Editing a minibinder against the protease Prp

The target is the ribosomal processing cysteine protease Prp from Tissierella, or possibly one domain of it. Its binding site is a largely nonpolar helical surface bordered by strands, loops and polar side chains.

Target sequence: MIKIKLFSDSLGNIKSYDIKGHANFAPFGEDIVCAAISVLSQTTLMGLVEVLQLQRNEIFYKIDEDTGYLNVELKNVKNERVLEKTQILLQTFKLGIESIRENYPGNVKIEYRRCDR

Starting binder, 94 residues: GKKKTKRERAKELAKELMDLMVEFVEAAENGMDAKDFEKFVKGSKFLKVLKDLMDTFKYDKDNPDDDDDDDAVAAFIKDLSAMFQERLGRRLRQ

This is the structural model for those sequences.
């Protein structure tokens, strides 16, 4: 079971995502889902950093390969146009993981959480 | 002639996903409304390429010789993570 949390503010902007739950061993279906989610999550992070050129103080990420954990957080993105562009990537990520869940409903859990900022 | 391995095919599909995400950012920069964006992504190749990536690693009972690629999923994930962490480190070390 791969667990994904999406954290959104009151305006619907996705501000953070967490991914947990791949391991060195996985049941059939989880290996495939793990690969797809890994591609989506890391290409999204790369888009935020390389395409939108978010600065060091505007984004945080942590990867723990041993536990299969990835966390990405927007921080201090004050320019509204830049924030809007981040939502292009983050909403695309959301559509992608929802599609994976539709195809593999027993292997993916998505939690939609609210955050204050 | 060699046929592409599962790992090589998955790498190509991952690059295609990255290219599509760049195109989506460019479309938004050129004035596409955020409200229209979901339909734009769903009408693109994005979800199909994602499905093709998942299909690359499925067992193919009509082609059982695919067992020649031992642990292709694990190898692909390790390569992907190493590449992205190196690139991210370069971008954020300024």

Every structure and binding outcome here comes from modeling, with nothing measured. Each design makes one edit to the binder and is compared with the running best, initially the starting sequence.

1. Problem: Binder Q94, in the terminal loop, only grazes target R56. What does Q94N do? Solution: The design ties in silico, and the running best stands. Asparagine makes no lasting target contact, so there was probably little to lose.

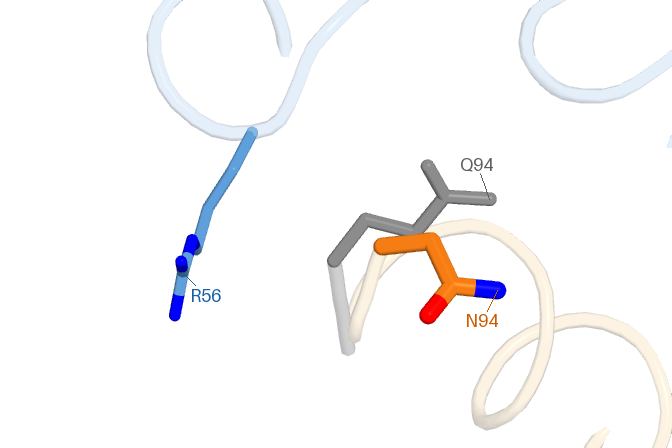
Q94N near target R56, with the old side chain gray, the new one orange and target residues blue. These views use one predicted model apiece and draw its polar contacts as dashes; the discussion ignores those that don't recur across predictions.

2. Problem: Binder E29, in helix 1, rests against target K85 and forms a salt bridge with it. How does E29I fare? Solution: The calculation strongly disfavors it, and it is dropped. No reliable pose emerges, so its contacts are unknown. Isoleucine cannot pair with lysine's charge, which may remove an important anchor.

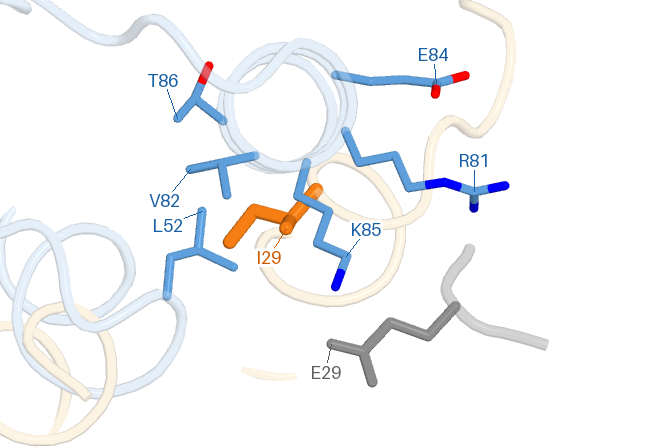
E29I, laid onto the earlier design's pose, near target K85, L52 and their neighbors.

3. Problem: Binder F84, in helix 4, lies against target Q42, T43 and M46. What follows from F84Y? Solution: This design outperforms in silico and becomes the running best. Tyrosine keeps that packing and adds a hydrogen bond to target T43. The likely benefit is a hydroxyl that finds a polar partner without sacrificing the ring's fit, though contacts also shift elsewhere.

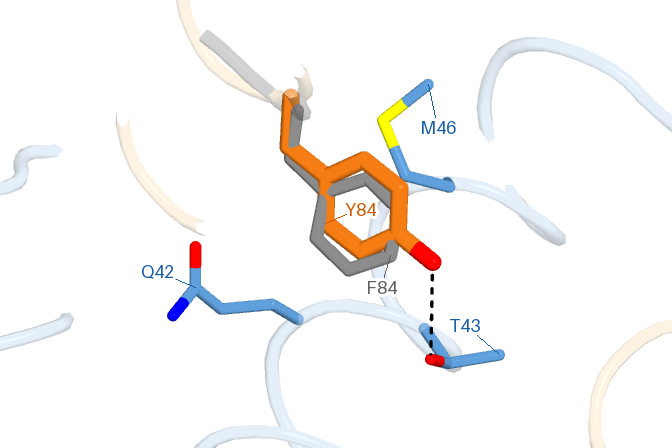
F84Y with target Q42, T43 and M46.

4. Problem: Binder L92, late in helix 4, touches target V49, I59 and Y61, and its backbone hydrogen-bonds to target R56. What about L92S? Solution: It underperforms in silico and is discarded. Serine holds no steady contact, presumably being too small and polar to cover this hydrophobic patch.

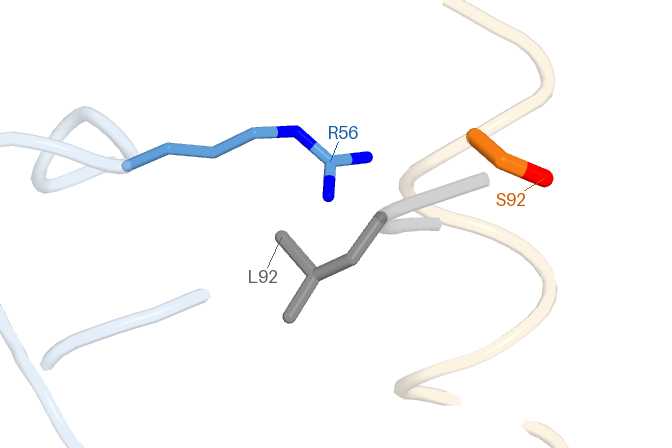
L92S near target R56, with the old binder laid onto the new pose.

5. Problem: Binder R91, in helix 4, leans on target V49 and E50. Does R91A change the prediction? Solution: The calculation has no real preference, so arginine stays. Alanine only brushes target V49, suggesting that the long, charged side chain contributes little.

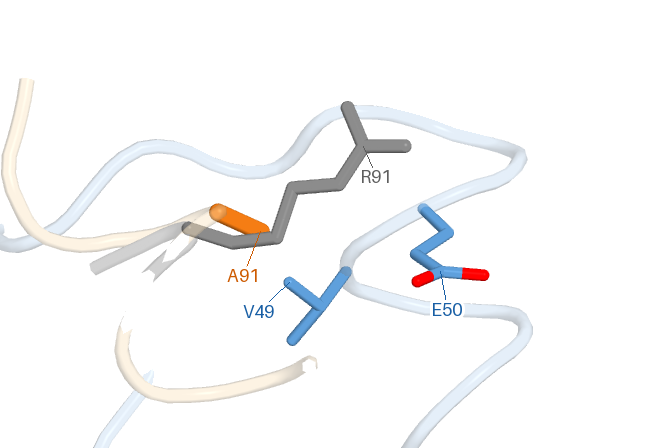
R91A with target V49 and E50.

6. Problem: Binder L80, in helix 4, sits against target V39. How does L80W compare? Solution: It underperforms by a wide margin in silico and is set aside. Tryptophan still touches target V39 and adds packing and a hydrogen bond with Q42, but binder M18, V22 and F46 each lose a contact as others form. The bulky ring may force the helices into a poorer fit.

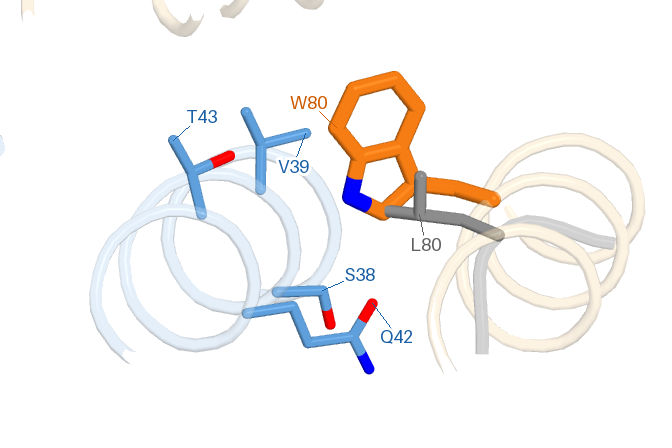
L80W with target S38, V39, Q42 and T43.

7. Problem: Binder R87, in helix 4, contacts target M46 and forms a salt bridge with target E50. What happens with R87Y? Solution: The two designs come out level in silico, and the running best is unchanged. Tyrosine touches both target residues and hydrogen-bonds to E50, apparently making up for the lost charge pair.

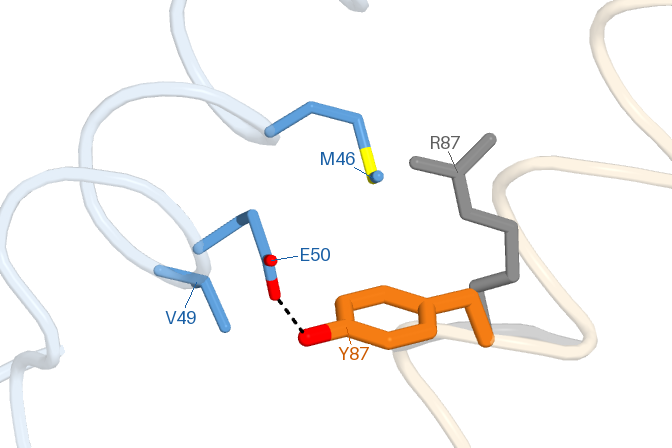
R87Y with target M46, V49 and E50.

8. Problem: Binder I77, in helix 4, nestles against target C34 and A35. What is the effect of I77Y? Solution: It is heavily disfavored by the calculation and goes no further. Tyrosine meets target H22 and S38 instead, binder S81 loses its hydrogen bond to target Q42, and binder D70 comes near the like-charged target D31. The ring probably cannot fit where isoleucine sat.

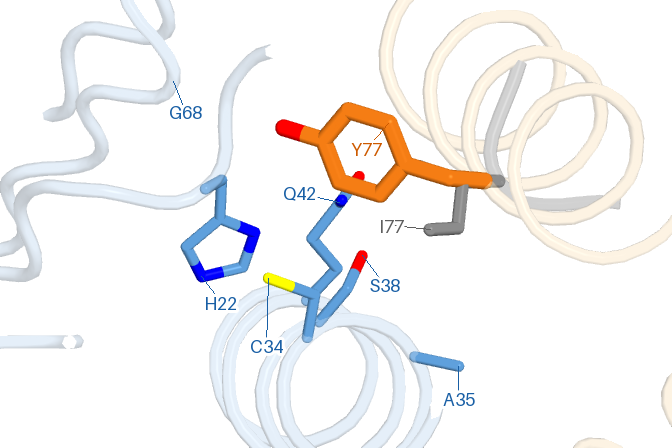
I77Y with target H22, C34, A35, S38, Q42 and G68.

9. Problem: Binder Q85, in helix 4, touches target I63 and hydrogen-bonds to target E65. Where does Q85L land? Solution: It performs about equally in silico and is not adopted. Leucine lies against both target residues, so nonpolar packing may offset the missing hydrogen bond.

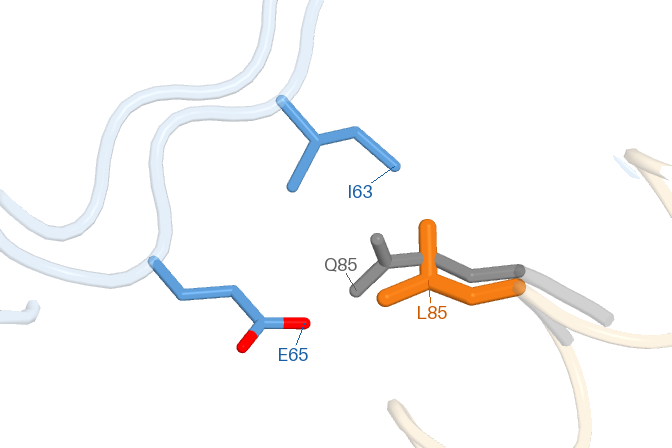
Q85L with target I63 and E65.

10. Problem: Binder R91 still rests on target V49 and E50. What does R91G do? Solution: The calculation disfavors it, and arginine remains. Glycine has no steady target contact. Since alanine was tolerated with hardly any, the likelier cause is glycine's flexibility loosening helix 4.

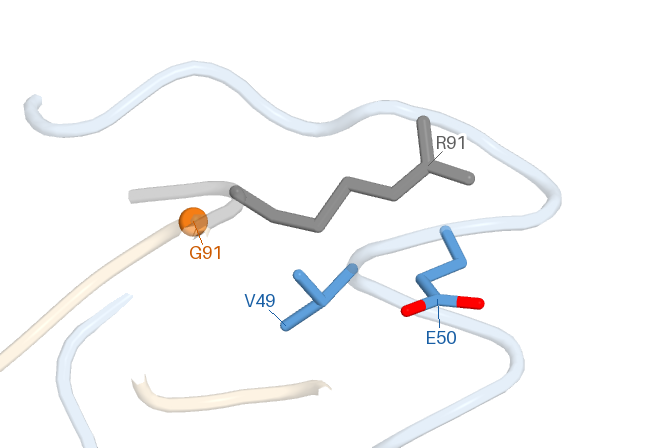
R91G with target V49 and E50.

11. Problem: Binder L80 contacts target V39. How does L80V fare? Solution: This design underperforms in silico and is not kept. Valine still reaches target V39, so the local contacts do not explain the result. Its shorter, branched side chain may fill the space less well and suit the helix less than leucine.

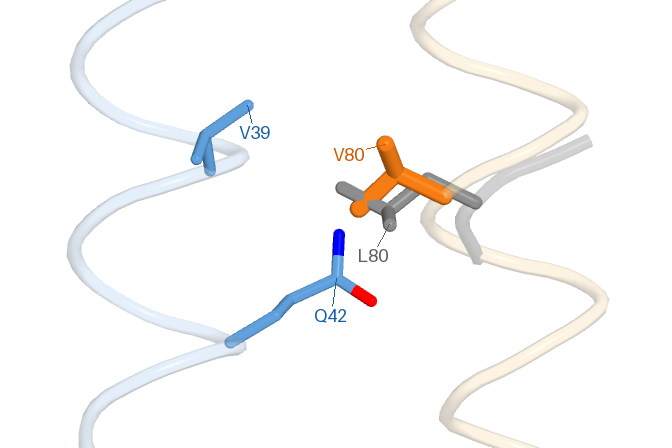
L80V with target V39 and Q42.

12. Problem: Binder I77 packs against target C34 and A35. What follows from I77R? Solution: It is disfavored by the calculation, so isoleucine stays. Arginine preserves both contacts and hydrogen-bonds to target H22, S38 and the backbone of A23 and N24. As with tyrosine, however, binder S81 loses its bond to target Q42. Both larger residues may disturb helix 4, and partly burying a charge could add a cost.

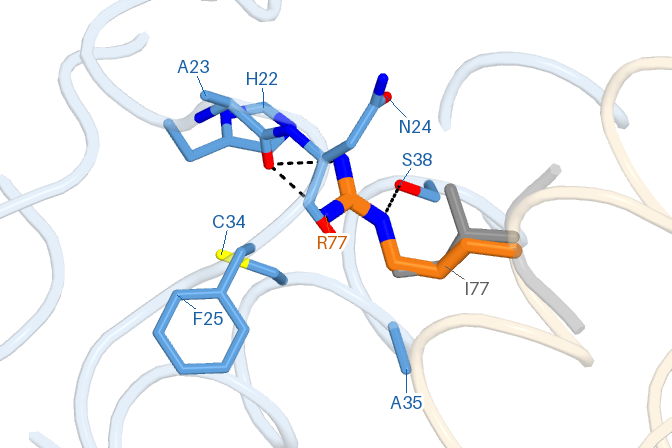
I77R with target H22, A23, N24, F25, C34, A35 and S38.

13. Problem: Binder M18, in helix 1, spans target T43, M46 and G47. How does M18Q compare? Solution: It underperforms in silico and is dropped. Glutamine retains only the contact with target T43. Though similar in length to methionine, its polar amide probably suits this mostly nonpolar surface poorly.

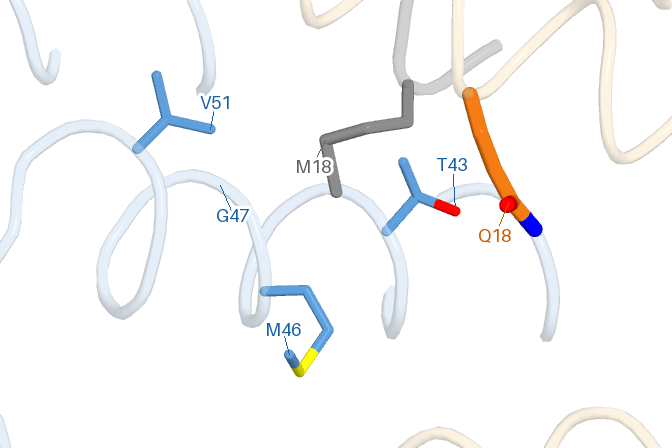
M18Q with target T43, M46, G47 and V51.

14. Problem: Binder S81, in helix 4, hydrogen-bonds to target Q42. What is the effect of S81T? Solution: The calculation favors it, and it joins F84Y in the running best. Threonine keeps the bond and also packs against target E65. Binder L17 gains contact with target V39, while binder Q85 loses its bond to target E65. The added methyl plausibly fills spare room while the hydroxyl keeps its partner.

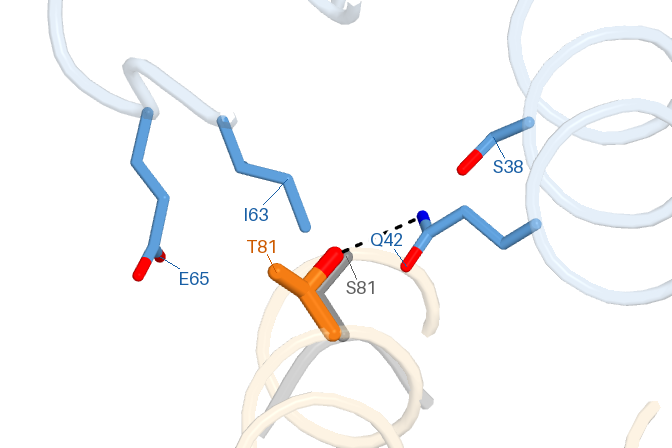
S81T with target S38, Q42, I63 and E65.

15. Problem: Binder Q94 now has no lasting target contact. What does Q94N do in this background? Solution: The result is a draw in silico, and glutamine is retained. Asparagine just skims target R56, consistent with a loose terminus that matters little.

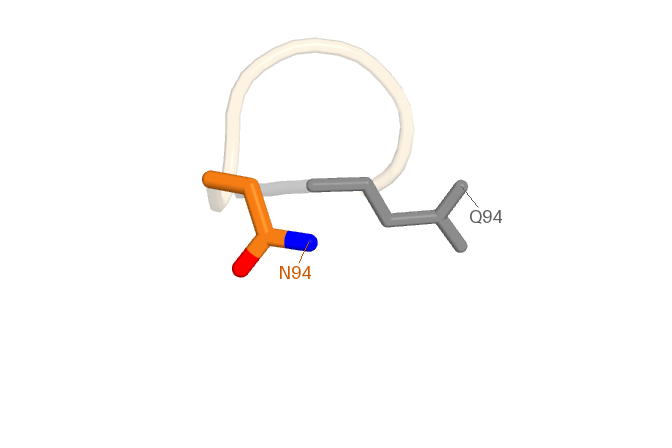
Q94N, with no target residue close enough to be drawn.

16. Problem: Binder F57, in helix 3, covers target I32 and A35. What happens with F57Y? Solution: It underperforms sharply in silico and is discarded. Tyrosine touches target A35 but loses I32. Unlike at binder position 84, the added hydroxyl finds no hydrogen-bond partner on the target and may displace the ring from a nonpolar spot.

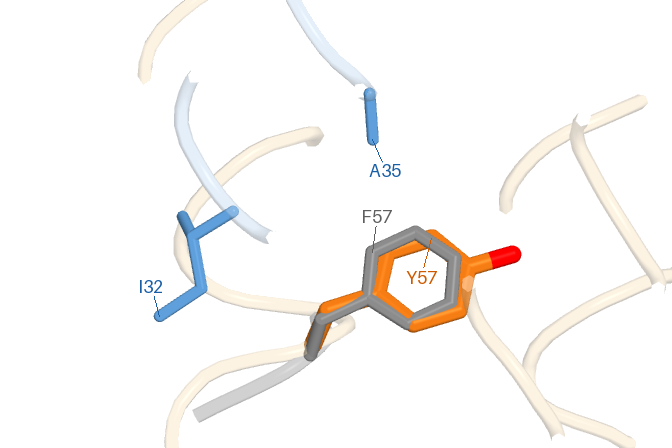
F57Y with target I32 and A35.

The best design overall carries S81T+F84Y. It outperforms the starting binder in silico and has a confidently predicted interface.

Final sequence: GKKKTKRERAKELAKELMDLMVEFVEAAENGMDAKDFEKFVKGSKFLKVLKDLMDTFKYDKDNPDDDDDDDAVAAFIKDLTAMYQERLGRRLRQ

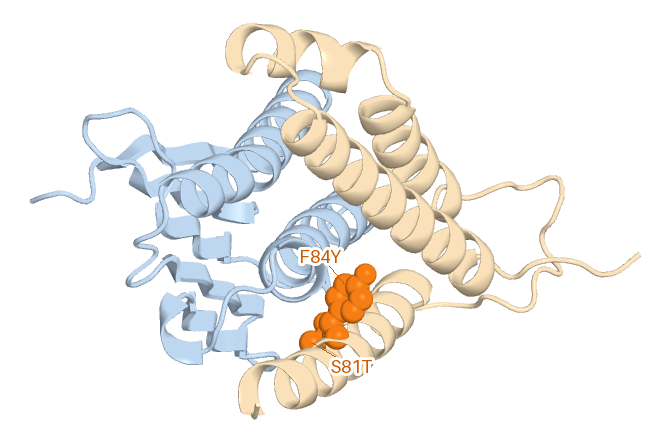
The final complex, with the target pale blue, the binder pale orange and side chains that differ from the start as orange spheres.

Against this target, the predictions favor closely fitting hydrophobic residues on the binder: M18 over target T43, M46 and G47; F57 on target I32 and A35; I77 on target C34 and A35; L80 on target V39; and L92 on target V49, I59 and Y61. Binder M21, V25, F46, M54 and L88 also make nonpolar contacts but were not varied.

Polar groups are favored where they find a partner without spoiling the fit: binder E29 with target K85, binder T81 with target Q42, and binder Y84 with target T43. Binder positions 85, 87 and 94 tolerate the substitutions tried, and 91 accepts alanine.

The calculations argue against removing the binder's acid at 29, adding bulk at 77 or 80, shrinking 80 or 92, adding polarity at 18 or 57, and placing glycine at 91. Extra hydrogen bonds appear to help only when the surrounding packing is preserved.